Client: A tryptophan near the target's C-terminus marks the site. The target is a Nudix hydrolase domain-containing protein from Actinomycetes.

Target: MPIPEFIVALREKVGHAPLWLSGVSVVIRDDDGRVLLTRRADNGQWAVVSGVLEPGEEPSAAAVREAKEETGVDAELIRITSVDVTEPITYPNGDVTQYLDVCFLARWTGGDAHVADDENLEVAWFAPSELPSDMTETSRLRLAKALLDKPEAWFLR

Starting minibinder: SRLKKDLKSYLSADVMKAFLDAIDSGEITNYDDAEDFMREYVRANNLDDDTVDQYQFLKILFLLFVSGNDVSDKVANFRDTLQEAYDELTQ

Computed backbone of the complex, before any changes:
């Protein structure tokens, strides 16, 4: 995903100083119970769909938008599966960002999954028993919380 | 690791100990063993709903972290992380 315009504007004012941003992640499942993963261009690892909320955007709207923008997939949100804070990320350009992340479970409702932006190298469906070995630990954990058959969102106590 | 933090946050020491003992005894060597262990353990011990939920989470984590190739190495790594979580919780 390209850097959102509002973040560019913020960086012009604050430089590399730590920013605290809002993000979403989406565990999207097809009718066969597979999960949609994307292989990130920046590190080559597989992950669940994720992205940054834009100003004024609800997390639910961001989740659906990111799924469509990154993969071409239409997603129907089922529930929030987790809320957490990421570790601080230092980008190669020196920018420091930490995210509040809201993760959703979603059902695939249409669209053929494909690479739909230039931030991802691949997009594919995986059975939970056959996940790629280079999948991020964070995404494995988000998937575990999404697969848990409980209505409550998980949070770190 | 983040896995360790999640284990410590969600699981009781008793649940961790039971699962560790089952791995160490050779009762659990792969996901299918873990599923069998958990089904029998829940049936045999009249566990409350919260404890059953903890075992369900642990089963899902086992599926996601130890499936695929190199199962023996993955089980060992998972076991070591779980042991660390247990030690930190009980110290």
């Amino acid at each position: 995903m390209p850097i959102p315009e509002f973040i560019v504007a913020l960086r012009e004012k604050v430089g590399h100083a730590p920013l605290w941003l809002s993000g979403v992640s989406v565990v999207i499942r097809d009718d066969d119970g597979r999960v949609l993963l994307t292989r990130r261009a920046d590190n080559g690892q597989w992950a669940v769909v994720s992205g940054v909320l834009e100003p004024g955007e609800e997390p639910s709207a961001a989740a659906v938008r990111e799924a469509k923008e990154e993969t071409g997939v239409d997603a129907e949100l089922i529930r929030i599966t987790s809320v957490d804070v990421t570790e601080p990320i230092t980008y190669p350009n020196g920018d420091v960002t930490q995210y509040l992340d809201v993760c959703f479970l979603a059902r695939w409702t249409g669209g053929d999954a494909h690479v739909a932006d230039d931030e991802n190298l691949e997009v594919a469906w995986f059975a939970p028993s056959e996940l790629p070995s280079d999948m991020t630990e964070t995404s494995r954990l988000r998937l575990a919380k999404a697969l848990l058959d409980k209505p409550e969102a998980w949070f770190l106590r | 690791s983040r896995l360790k933090k999640d284990l410590k946050s969600y699981l009781s020491a008793d649940v961790m100990k039971a699962f560790l003992d089952a791995i160490d005894s050779g009762e659990i060597t792969n996901y299918d063993d873990a599923e069998d262990f958990m089904r029998e353990y829940v049936r045999a011990n009249n566990l409350d709903d919260d404890t059953v939920d903890q075992y369900q989470f642990l089963k899902i984590l086992f599926l996601l972290f130890v499936s695929g190739n190199d199962v023996s190495d993955k089980v060992a790594n998972f076991r070591d992380t779980l042991q660390e979580a247990y030690d930190e919780l009980t110290q």

Consultant: The binder meets that site mainly through its first and fourth helices. All structures and binding effects here are computed and would need experimental confirmation.

Client: Which direction does binding move with binder aspartate 6 to histidine and leucine 64 to valine?

Consultant: Upward, by prediction, making this the running best. His6 trades a salt bridge to target Lys145 for a hydrogen bond and rests against target Leu141 and Leu156. The smaller Val64 keeps most of leucine's contacts. Either mutation could be responsible.

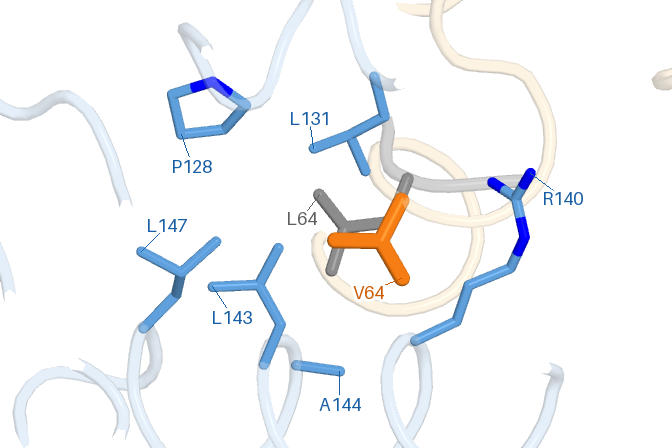
Leucine 64 to valine by target Leu131, Leu143 and Ala144, with the old side chain gray, the new orange and target residues blue. Here and below, any dashes link polar atoms that lie close in one sampled model; the text goes by what most predictions agree on, which may be fewer bonds.

Client: Briefly: serine 9 to alanine plus serine 67 to glycine, and binding?

Consultant: Predicted to suffer. Ser9 hydrogen-bonds to the target backbone at Arg157, and Ser67, in a binder loop, from Pro128 through Leu131. Removing both hydroxyls loses those bonds, probably explaining the decline.

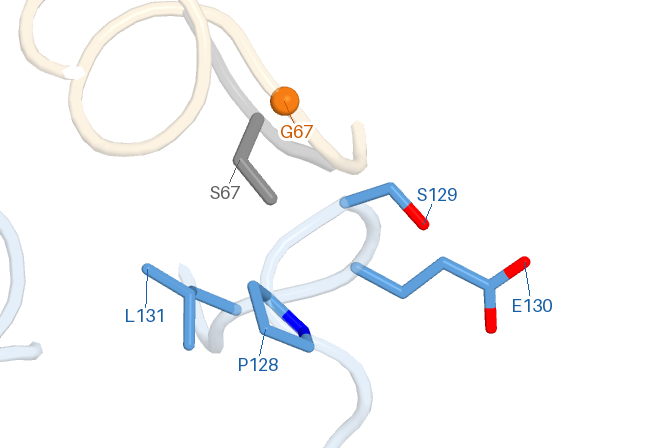
Serine 67 to glycine beside target Pro128 through Leu131.

Client: Would tyrosine 10 to phenylalanine with phenylalanine 57 to valine make a stronger or weaker candidate?

Consultant: Neither; predicted binding is equivalent, so the running best stands. Both positions still lean on target Trp154, which may suffice.

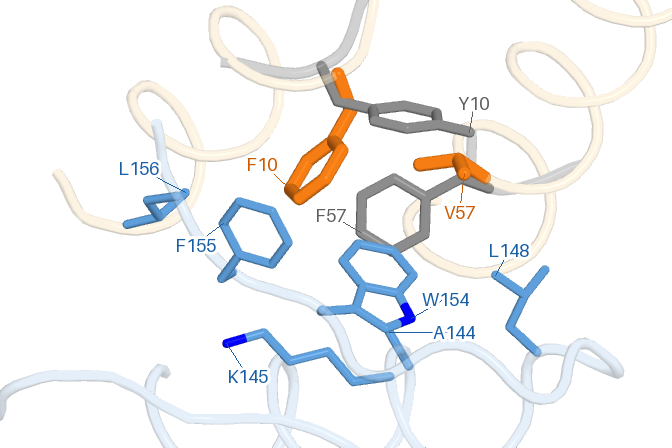
Tyrosine 10 to phenylalanine and phenylalanine 57 to valine around target Trp154.

Client: With tyrosine 10 to tryptophan and aspartate 53 to alanine, should we expect improvement?

Consultant: No, expect a large decline. Trp10 retains contact with target Trp154, but Ala53 loses the salt bridge to target Lys150, the likelier cause. Binder Ser67 also loses some hydrogen bonds.

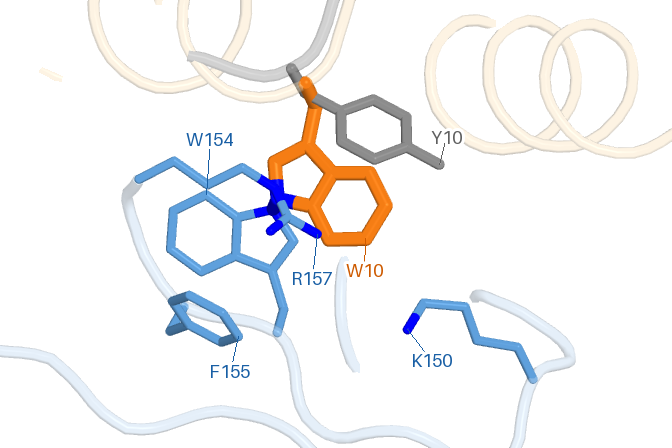
Tyrosine 10 to tryptophan, with target Lys150 and Trp154.

Client: Would leucine 3 to histidine and lysine 74 to leucine be worth keeping?

Consultant: No, predicted binding falls sharply. His3 adds a hydrogen bond to target Glu137, and position 74 gives up only a glancing contact. The damage may be indirect, since binder Arg2 loses its salt bridges to target Asp84 and Glu87.

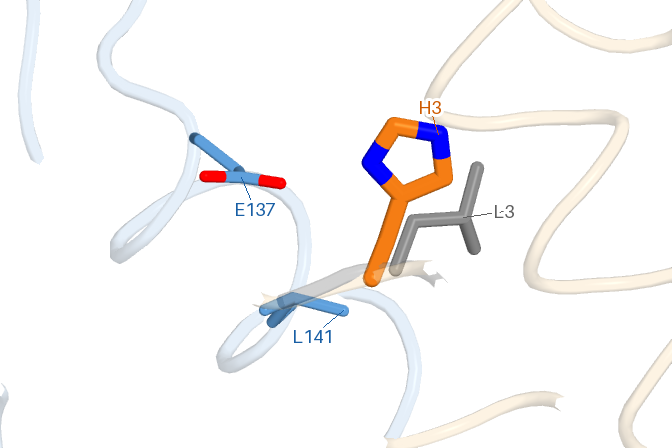
Leucine 3 to histidine near target Glu137 and Leu141.

Client: Suppose we introduce tyrosine 10 to tryptophan with phenylalanine 65 to histidine. What happens?

Consultant: Little change is predicted. Trp10 gains a hydrogen bond to the backbone of target Phe155, while His65 exchanges packing against target Leu141 for a hydrogen bond to Glu137. Tryptophan's apparent harmlessness here further implicates the earlier loss of binder Asp53.

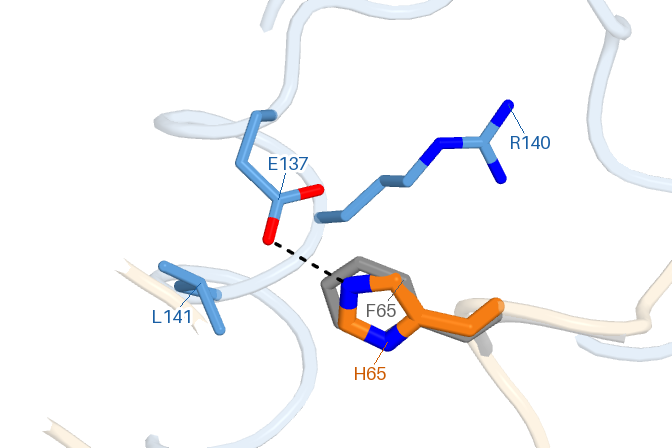
Phenylalanine 65 to histidine by target Glu137, Arg140 and Leu141.

Client: Which way does binding move with arginine 2 to tyrosine and valine 64 back to leucine?

Consultant: Steeply downward, in the model. Tyr2 hydrogen-bonds to target Asp84 but, being uncharged, cannot replace arginine's salt bridges. Leu64 lacks valine's contact with target Leu131 and its backbone hydrogen bond to Arg140. Both mutations may contribute.

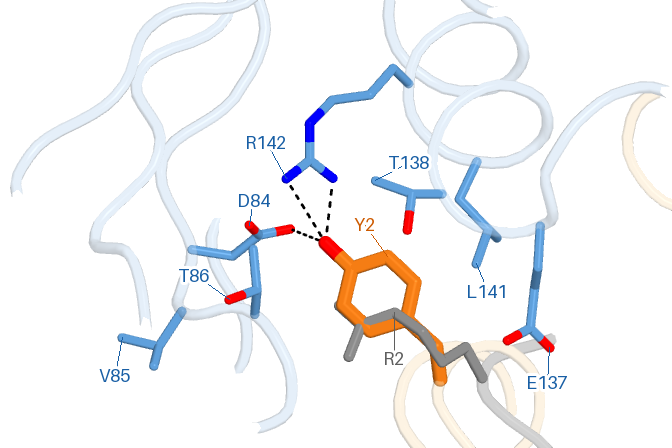
Arginine 2 to tyrosine near target Asp84, Glu137 and Leu141.

Client: Briefly: tyrosine 10 to phenylalanine plus lysine 74 to leucine?

Consultant: No predicted effect. Phe10 only grazes target Trp154, and Leu74 makes no lasting contact. That points to His3 as the trouble when it accompanies Leu74.

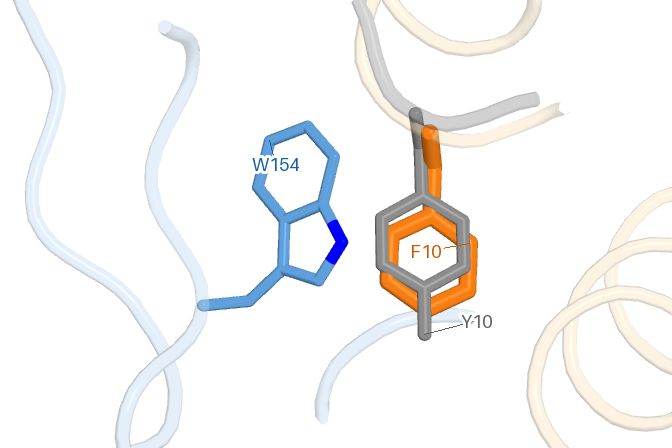
Tyrosine 10 to phenylalanine beside target Trp154.

Client: Would histidine 6 to glutamate with isoleucine 23 to leucine be stronger or weaker?

Consultant: Much weaker, by prediction. The binder cannot be placed reliably, so contacts offer no explanation. Ile23 has no steady hold on the target, which casts suspicion on losing His6 and its packing.

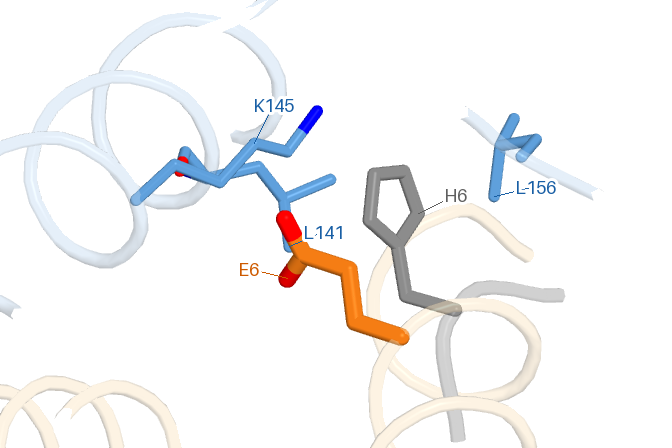
Histidine 6 to glutamate, overlaid on the earlier pose, by target Leu141, Lys145 and Leu156.

Client: Should we expect improvement from valine 64 to glutamate and serine 67 to methionine?

Consultant: No, expect a steep decline. Glu64 puts a charge against nonpolar target Leu143 and Ala144, where shedding water is probably costly. Met67 also forfeits serine's hydrogen bonds to the target backbone.

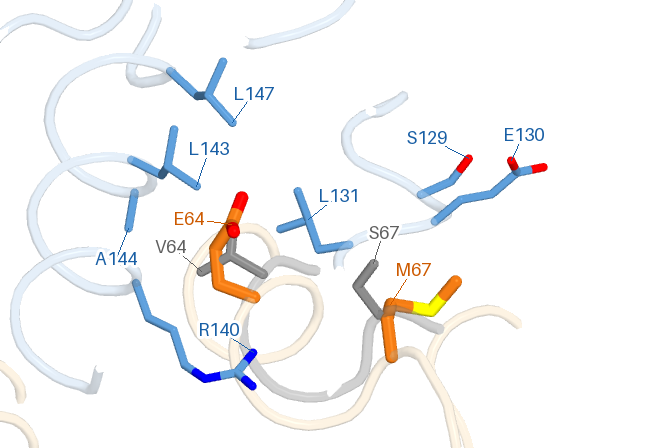
Valine 64 to glutamate and serine 67 to methionine near target Ser129, Leu143 and Ala144.

Client: Are serine 1 to asparagine and leucine 61 to tyrosine worth adopting?

Consultant: No, modelled binding declines. Position 1 just brushes the target either way. Tyr61 reaches beyond target Ala144 to Leu141, but binder Leu3, His6 and Ser9 lose hydrogen bonds, perhaps because the larger ring nudges the first helix.

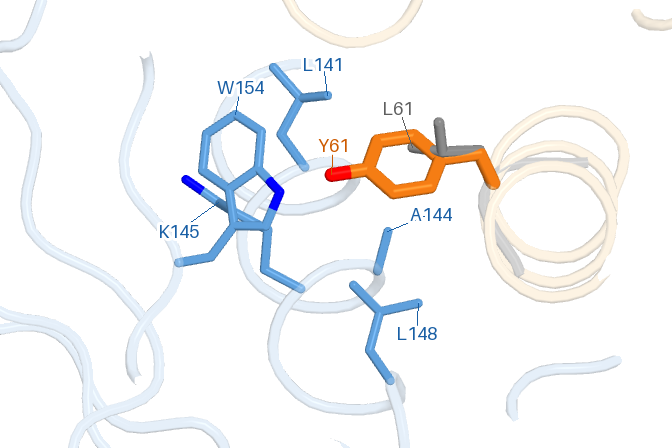
Leucine 61 to tyrosine by target Leu141 and Ala144.

Client: Suppose we try arginine 2 to glutamate and phenylalanine 57 to tryptophan?

Consultant: Expect little change. Glu2 loses arginine's salt bridges and sits near the like-charged target Glu87, while Trp57 spreads onto target Ala144 and Leu148. The extra packing may offset the repulsion.

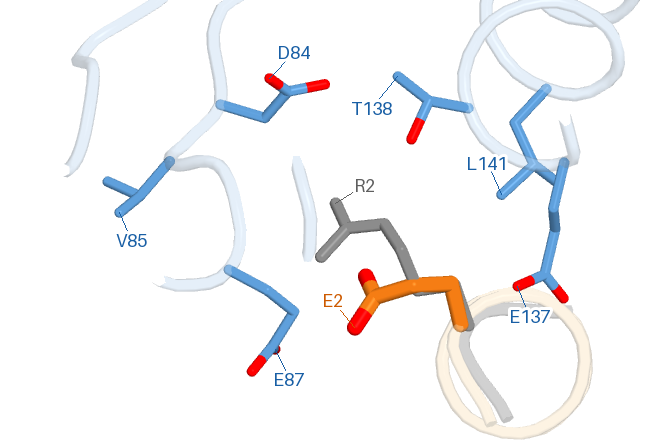
Arginine 2 to glutamate near target Asp84, Glu87 and Glu137.

Client: Where does binding go with phenylalanine 65 to arginine and glycine 68 to alanine?

Consultant: Far downward, by prediction. Arg65 gains a salt bridge to target Glu137 but surrenders the ring's packing. Ala68 loses glycine's backbone hydrogen bond to target Ser129, and binder Ser67 loses part of its hold. The new charge pair apparently cannot compensate.

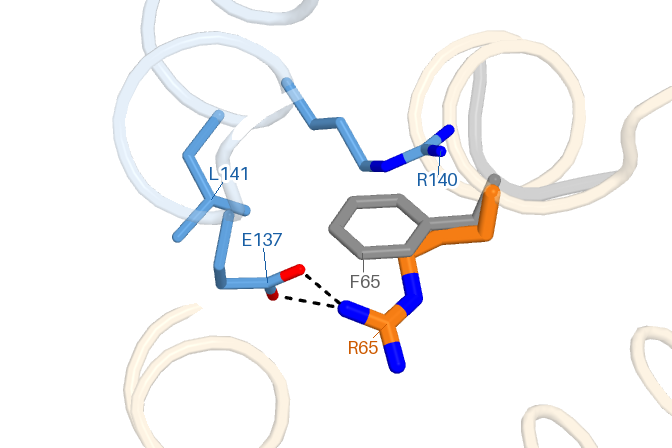
Phenylalanine 65 to arginine by target Glu137, Arg140 and Leu141.

Client: In short: serine 9 to alanine plus isoleucine 60 to asparagine?

Consultant: No meaningful effect is predicted. Ala9 swaps a hydrogen bond for contact with target Leu156. Asn60 leaves target Leu148 but bonds to the backbone of Ala144. Since Ala9 seems tolerable here, Gly67 probably explains their earlier joint decline.

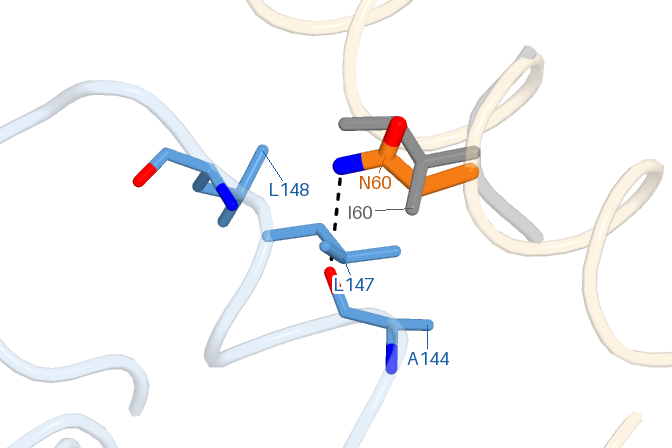
Isoleucine 60 to asparagine by target Ala144, Leu147 and Leu148.

Client: Would tyrosine 10 to alanine with isoleucine 60 to phenylalanine be stronger or weaker?

Consultant: Stronger, the prediction suggests, so it becomes the running best. Ala10 only skims target Trp154, while Phe60 meets the same target residues as isoleucine: Ala144, Leu147 and Leu148. The ring may cover that nonpolar patch better, though neither mutation is tested alone.

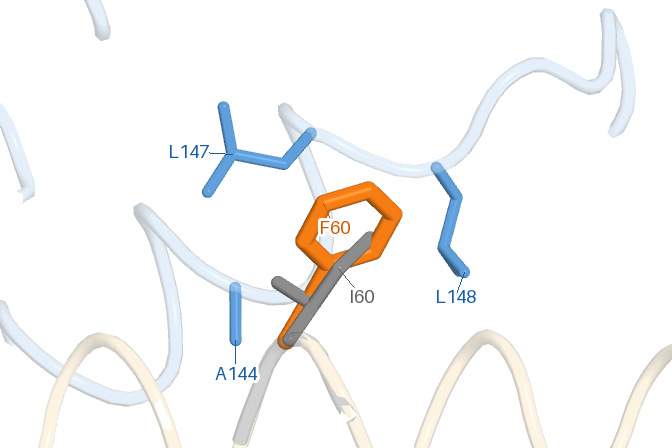
Isoleucine 60 to phenylalanine by target Ala144, Leu147 and Leu148.

Client: Which design is best overall?

Consultant: That one, carrying His6, Ala10, Phe60 and Val64. It is predicted to bind far better than the start, with a confidently modelled interface.

Final sequence: SRLKKHLKSALSADVMKAFLDAIDSGEITNYDDAEDFMREYVRANNLDDDTVDQYQFLKFLFLVFVSGNDVSDKVANFRDTLQEAYDELTQ

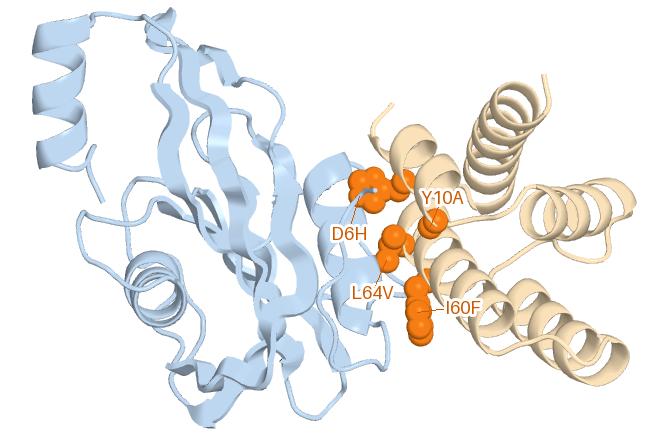
The final complex, with the target pale blue, the binder pale orange and side chains differing from the start as orange spheres.

Client: What does this target want from a binder?

Consultant: The predictions favor a nonpolar face on the fourth helix, with Phe57, Phe60, Leu61, Val64 and Phe65 covering the target helix around Ala144. On the first helix, they favor His6 against target Leu141 and Lys145.

Around that core, they favor Asp53 pairing with target Lys150, Arg2 facing the target's acidic residues, and small Ser67 and Gly68 bonding to the target loop around Ser129. Binder positions 10 and 57 accept varied sizes, and position 10 needs no ring despite neighboring target Trp154.

The paired mutations leave individual blame uncertain, but they argue against acids at binder positions 6 and 64, histidine at 3, tyrosine at 61, arginine at 65, and removing Asp53's charge or Ser67's hydroxyl.